The binding site on alpha-ribazole phosphatase, also annotated as a probable phosphoglycerate mutase, posed a problem of mixed chemistry. Acidic and basic side chains lay among aliphatic and aromatic ones, many of them on loops. A partner had to cover nonpolar surface without stripping water from polar groups that it could not satisfy.

Target sequence: MAVKLIYETHAITVDNETGIATGWLPGELSARGRELAVELGVRRAGVDVVYSSDLRRAVQTAEVAFGGGREVLRDVRLRECDYGIYNGRPVDELARLRRRHVDVPWPGGQSYRQVVAETAAFLEEVMERWQGRTVLVIAHSANRWALQNLLHGVPLEELVDAPFDWRPGWEYSLA

Starting design, a 63-residue minibinder: MTKEEAKKLAKKLMKEIAAEPEEMGGLKAHAAQVRRNKKRLRELIKINPNLEEDAEPYIYDPR

In silico complex, binder last:
Amino acid sequence: MAVKLIYETHAITVDNETGIATGWLPGELSARGRELAVELGVRRAGVDVVYSSDLRRAVQTAEVAFGGGREVLRDVRLRECDYGIYNGRPVDELARLRRRHVDVPWPGGQSYRQVVAETAAFLEEVMERWQGRTVLVIAHSANRWALQNLLHGVPLEELVDAPFDWRPGWEYSLA
Amino acid sequence: MTKEEAKKLAKKLMKEIAAEPEEMGGLKAHAAQVRRNKKRLRELIKINPNLEEDAEPYIYDPR
Repeated sequence: MAVKLIYETHAITVDNETGIATGWLPGELSARGRELAVELGVRRAGVDVVYSSDLRRAVQTAEVAFGGGREVLRDVRLRECDYGIYNGRPVDELARLRRRHVDVPWPGGQSYRQVVAETAAFLEEVMERWQGRTVLVIAHSANRWALQNLLHGVPLEELVDAPFDWRPGWEYSLA
Repeated sequence: MTKEEAKKLAKKLMKEIAAEPEEMGGLKAHAAQVRRNKKRLRELIKINPNLEEDAEPYIYDPR
């Protein structure tokens, strides 16, 4: 009766390739990112439900992956952290500051704790609607950290300082 | 190092990035390993450029 939640990051963007932290800005998949999105669609063809962040890079990932051949539920609660005035700045600049913004919002933006709260609200809806189903979520690194915090009790302070440990999907069981 | 040796090592490094932290000695140890592995993968791509395509999602920061 659990929900099988599969979390995938959006595919690689031009900003990823150039070391830019996109945040809430529109980003665009790179050519390689589009190829990776096709691969995502192949490996996740069998899921029951697809959600994505409403940020352009996640929307593009889902569109490339599924070719418009299935419904993708966009959800604003799955957005990456809003870095405020730091949206669009170099990743290296943000990396030095991320830990300071676990509980304190980025100027003009969000804290990582606020992203956890948004992700938690989303998970409540998923658990209510999709018992016994496999649910795919295409989202962002902050949502990965939120899942680790909410479901495994890992402190955000440890997560935001760690390098991103990409893999072709993470699986969670939501009871 | 040959191109084939670089490919075998790259596969190992990518597998380690994708591993659960508990398998690698915990979150802190795994994070250190991921940092080292990303750096090493970039070096291996110079030896065998064909690795770049497979290694890219493991190297880039999707944040």

All structures described here were predicted, and every binding outcome was inferred from them rather than measured. Each round made one substitution in the working design, meaning the best design up to that point.

## Round 1: E53R

Versus the starting design, the E53R variant was predicted to be the stronger binder. Glu53, in the binder's third helix, had lain close to a like charge, target Glu35. Arginine formed a salt bridge there and kept the backbone hydrogen bond to target Arg32. Turning repulsion into attraction probably outweighed the cost of bringing two arginines together, and E53R was carried forward.

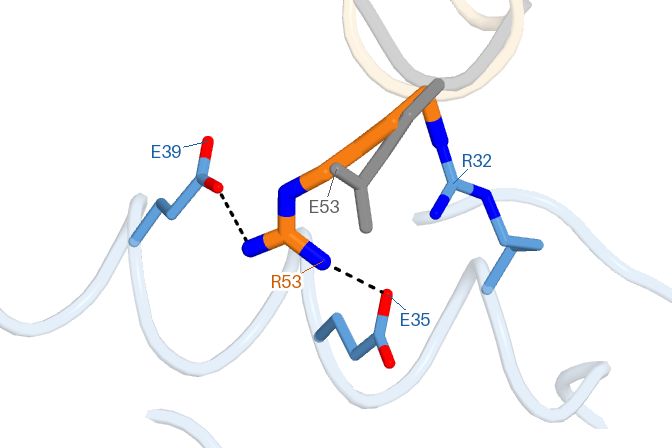
E53R beside target Arg32, Glu35 and Glu39, with the old side chain gray, the new one orange and target residues blue. In every panel, a dashed line is a polar contact in that particular model; the discussion ignores those that don't recur across predictions.

## Round 2: R53F

Under R53F, the modelled interaction was disfavoured. Phenylalanine lay against target Arg32 and Glu35 and retained the backbone hydrogen bond, but could not form the salt bridge. This supported charge pairing as the source of arginine's advantage, and the binder kept Arg53.

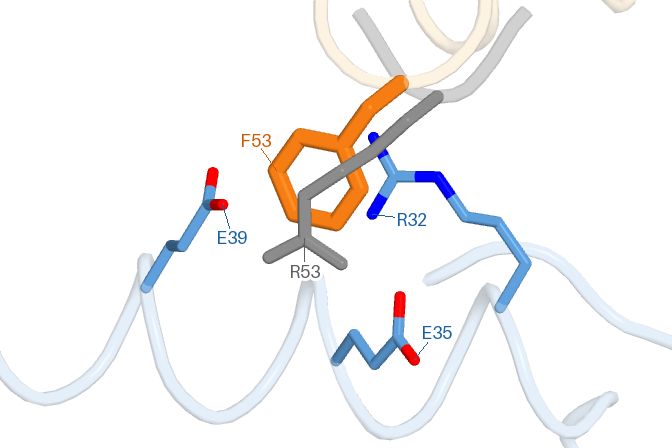
R53F with target Arg32, Glu35 and Glu39.

## Round 3: P57W

P57W greatly impaired predicted binding. Pro57, in the binder's third helix, had rested on a nonpolar patch formed by target Ile12, Leu36 and Trp166. Tryptophan kept these partners and reached target Thr9, Ala11 and Phe164, but contacts shifted along the binder's tail, where Arg63 lost a backbone hydrogen bond to target Tyr83. The large ring may have gained surface by displacing its neighbours. Proline stayed.

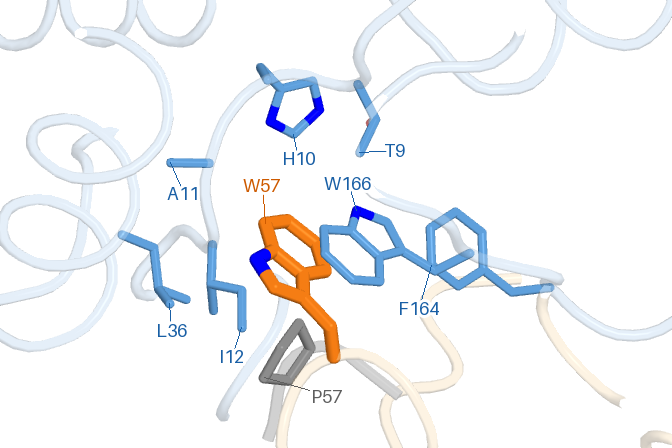
P57W among target residues including Ile12, Leu36, Phe164 and Trp166.

## Round 4: P57K

With P57K in place, computed binding was weaker than for the working design. Lysine still touched target Leu36 and Trp166, but lost Ile12 and brought a positive charge near target Arg32. A charged, flexible chain apparently suited this patch less well than the compact proline, which was retained.

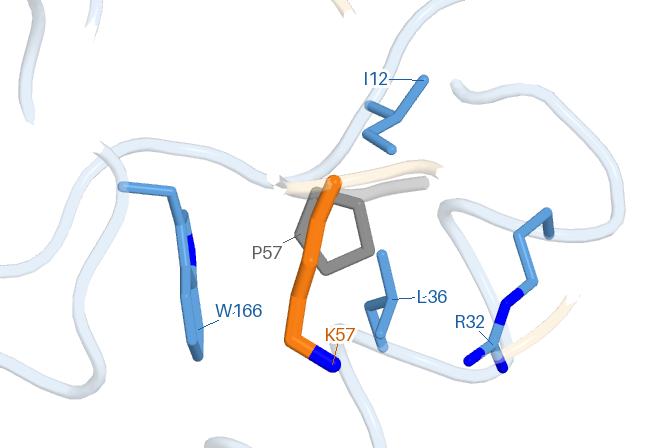
P57K with target Ile12, Arg32, Leu36 and Trp166.

## Round 5: E56M

E56M amounted to a neutral substitution for predicted binding. Glu56, in the binder's third helix, had formed a salt bridge with target Arg32 while lying near the like charge of target Glu17. Methionine gave up both the attraction and the repulsion, settling against target Ile12 and Arg32. The gains and losses plausibly cancelled, and the substitution was not adopted.

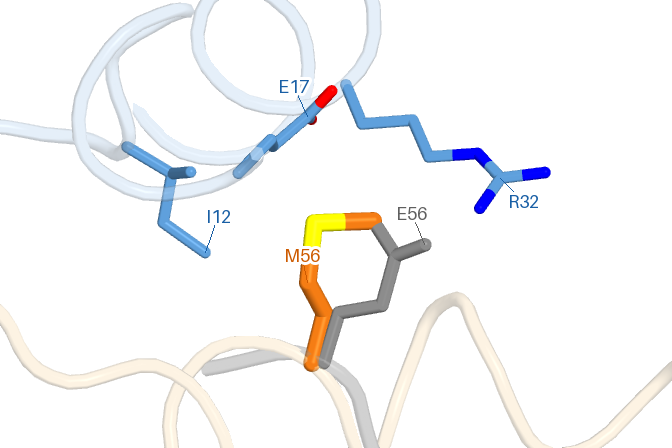
E56M with target Ile12, Glu17 and Arg32.

## Round 6: H30K

The modelled interaction of the H30K variant kept roughly the strength of the working design. His30, in the binder's second helix, had leaned on target Asp165. Lysine only grazed that residue, so the opposite charges yielded no salt bridge. Binder Glu56 also lost its bridge to target Arg32, again without evident net cost. Histidine remained.

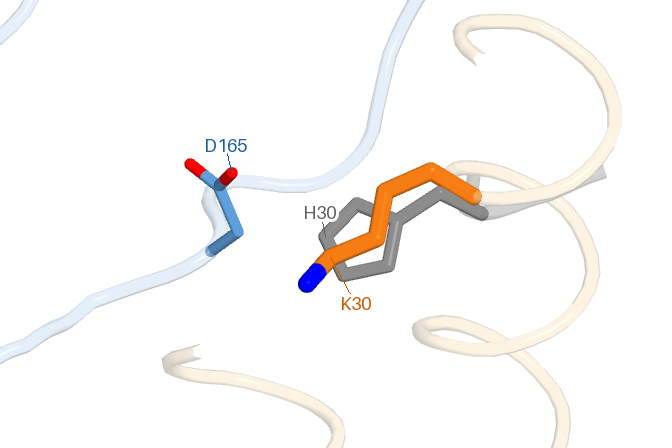
H30K beside target Asp165.

## Round 7: Y58G

Against the working design, the Y58G variant was predicted to be a far weaker binder. Tyr58, in the binder's third helix, had lain against target Trp166. With glycine, the binder could not be placed reliably, leaving no new contacts to interpret. Loss of the aromatic contact and glycine's tendency to loosen helices could both have contributed. Tyrosine was kept.

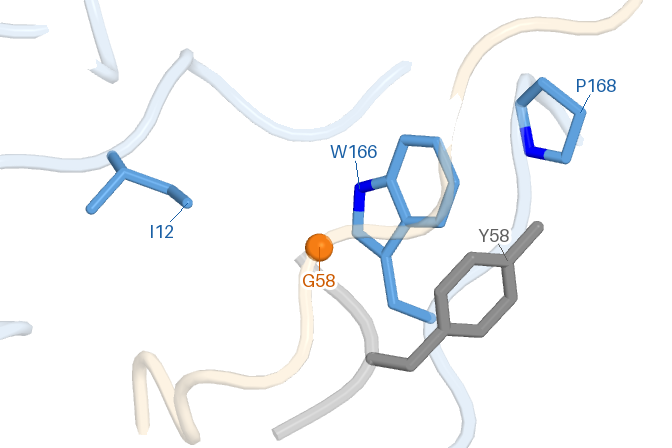
Y58G with target Ile12, Trp166 and Pro168.

## Round 8: P62I

Under P62I, the computed interaction was favoured. Pro62, in the binder's tail, had touched only target Phe164, whereas isoleucine also reached Thr9, His10, Ile12 and Asn16. Next to it, binder Arg63 exchanged hydrogen bonds with target Tyr83 and Ala162 for backbone hydrogen bonds to target His10, Arg57 and His140. The branched side chain probably filled the space better, and removing proline's constraint may have let the tail resettle. P62I joined E53R in the working design.

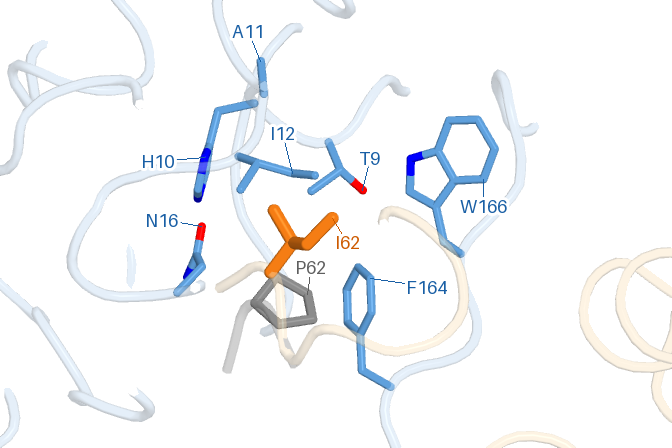
P62I among target residues including Thr9, His10, Ile12, Asn16 and Phe164.

## Round 9: V34E

V34E severely impaired predicted binding and was set aside. Val34, in the binder's second helix, had made a nonpolar contact with target Pro163. The glutamate variant gave no trustworthy model of the complex. One likely reason was the cost of taking a carboxylate out of water to face a proline ring, which offers no compensating charge.

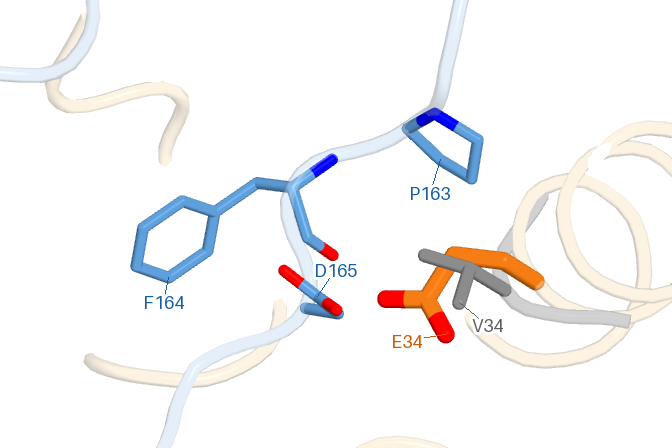
V34E with target Pro163, Phe164 and Asp165.

## Round 10: Q33I

With Q33I in place, expected binding was about the same as for the working design. Although adjacent to Val34 in the binder's second helix, this position made no lasting target contact as either glutamine or isoleucine. A new contact between binder Leu27 and target Leu159 brought no evident benefit, and glutamine stayed.

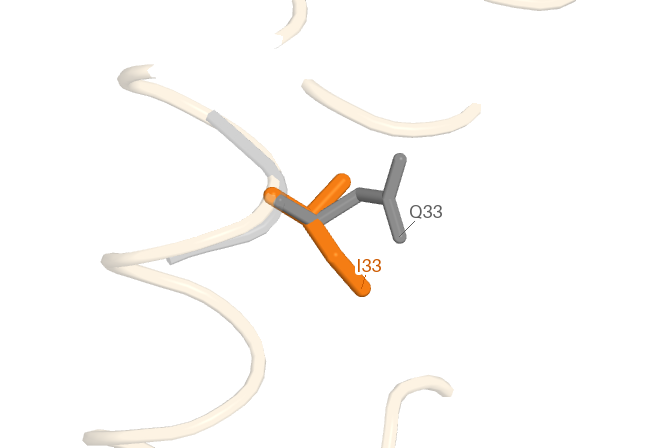
Q33I, with no target residue near enough to be drawn.

## Round 11: R63I

R63I was a downgrade to predicted binding. The binder's terminal arginine had hydrogen-bonded to target Ser141 and lain against Ser141, Trp145 and Phe164. Isoleucine still touched Ser141 and Phe164, but lost Trp145, the Ser141 hydrogen bond and the backbone bonds to target His10, Arg57 and His140. That network seemed to be worth more than relief from the like charge of target Arg98, and arginine was retained.

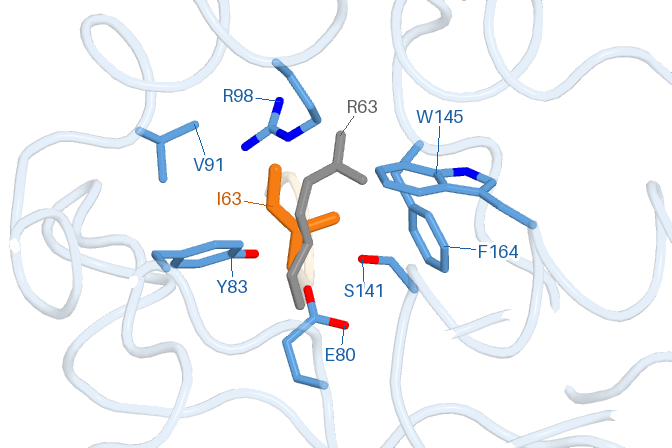
R63I among target residues including Arg98, Ser141, Trp145 and Phe164.

## Round 12: L27K

The modelled interaction of the L27K variant lost much strength against the working design. Leu27, in the binder's second helix, had rested against target Glu158. Lysine formed a salt bridge with it and touched target Val154, but binder Ala31, Asp61 and Arg63 lost contacts with target Ala162, Val91 and His140, respectively. The ion pair apparently could not repay the loss of leucine's nonpolar fit and the wider disturbance. Leucine stayed.

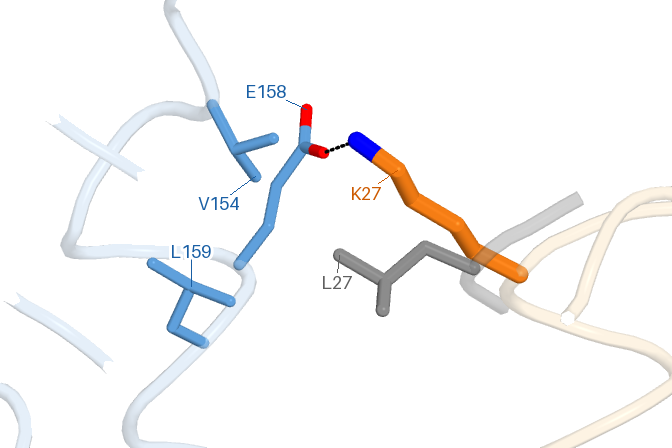
L27K with target Val154, Glu158 and Leu159.

## Round 13: P57W with Ile62 present

Versus the working design, which now carried Ile62, the P57W variant was predicted to be the weaker binder. Tryptophan added target Thr9, Ala11 and Ile12 to proline's partners, Leu36 and Trp166. However, binder Ile62 lost target Thr9 and His10, and binder Asp61 lost its backbone hydrogen bond to target Asn16. Ring and tail appeared to compete for space, and proline was again kept.

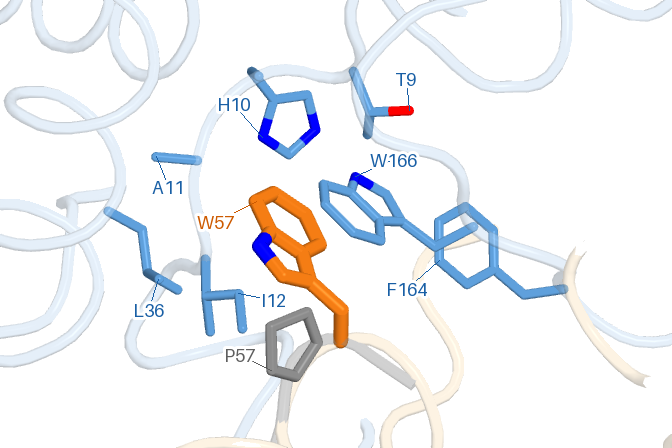
P57W among target residues including Thr9, Ala11, Ile12, Leu36 and Trp166.

## Round 14: A31F

Under A31F, the computed interaction was essentially unaffected. At this position in the binder's second helix, phenylalanine met the same target residues as alanine, Ala162 and Pro163. Surrounding changes may have balanced: binder His30 gained a hydrogen bond to target Asp165, for example, while binder Leu27 parted from target Glu158. The substitution was not carried forward.

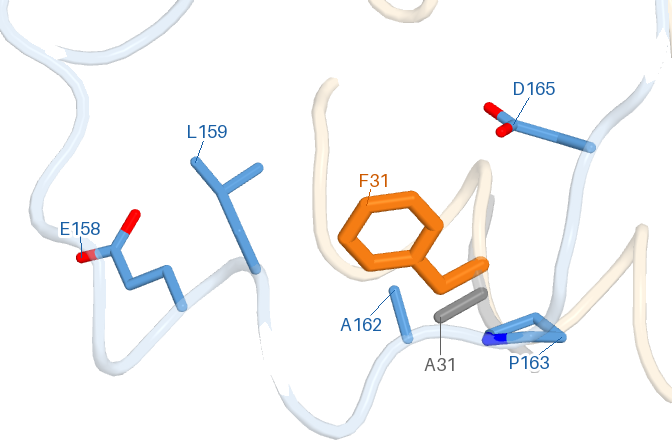
A31F near target residues including Glu158, Ala162, Pro163 and Asp165.

## Round 15: E56F

E56F impaired predicted binding. Phenylalanine replaced the salt bridge to target Arg32 with contacts against target Ile12, Glu17 and Arg32. Methionine had earlier given up that bridge without penalty, so the rigid ring was the likelier cause. Consistent with crowding of the tail, binder Tyr60, Asp61 and Ile62 lost target Ile12, Val91 and His10, respectively. Glutamate remained.

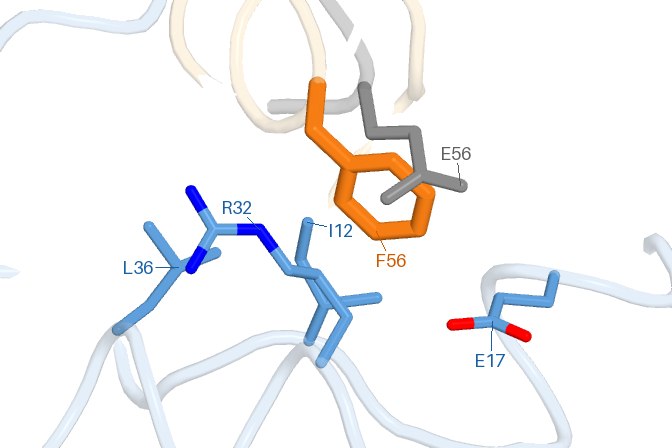
E56F with target Ile12, Glu17, Arg32 and Leu36.

## Round 16: E52K

The modelled interaction of the E52K variant gained strength over the working design, and the substitution was kept. Neither side chain at this position in the binder's third helix touched the target consistently. Binder Leu27 gained a contact with target Leu159, but had also done so in rounds 10 and 15 without improvement. The contacts therefore did not explain the result.

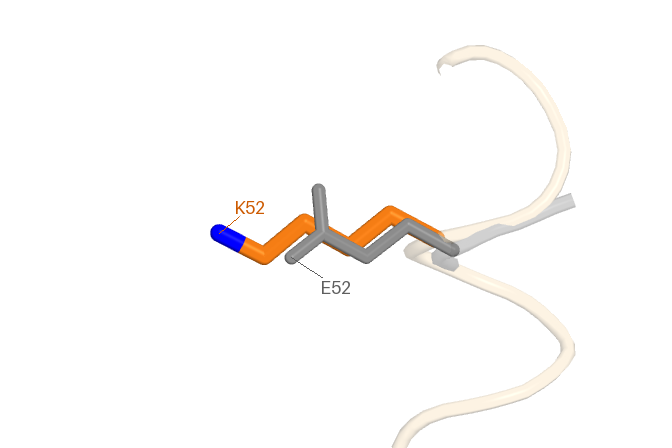
E52K, with no target residue close enough to appear.

## What the predictions favoured

The best design overall was E52K+E53R+P62I, predicted to bind far better than the starting design.

Final sequence: MTKEEAKKLAKKLMKEIAAEPEEMGGLKAHAAQVRRNKKRLRELIKINPNLKRDAEPYIYDIR

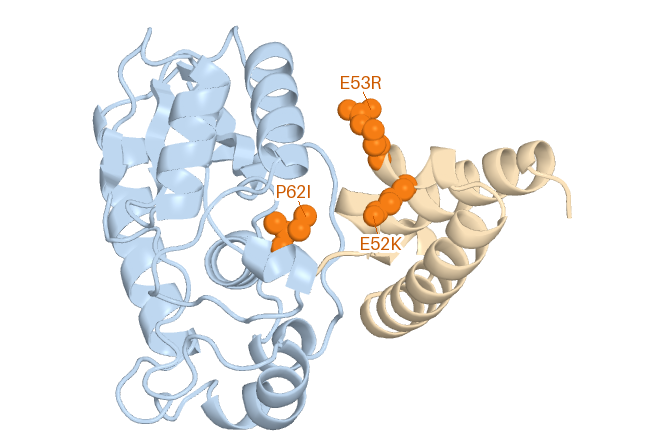
The whole final complex, with the target pale blue, the binder pale orange and the side chains changed by E52K+E53R+P62I as orange spheres.

The predictions favoured a binder whose second helix offered nonpolar side chains at positions 27 and 34, facing target Glu158, Leu159 and Pro163. In its third helix, they preferred arginine at 53 to pair with target Glu35, a compact proline at 57 and tyrosine at 58 against target Trp166, along with lysine at 52 for reasons that remained unclear. The tail did best with a branched hydrophobe at 62 and a hydrogen-bonding arginine at 63. Binder Glu20 also paired with target Arg167, and binder Arg35 and Lys38 bonded to the target backbone, but their importance went untested.

Binder positions 30, 31 and 33 tolerated the substitutions tried, and 56 accepted methionine. The predictions argued against lysine at 27 or 57, glutamate at 34, glycine at 58, isoleucine at 63 and aromatic rings at 53, 56 or 57. A new salt bridge or a broader contact was no assurance of stronger predicted binding when it came at the expense of the surrounding interface.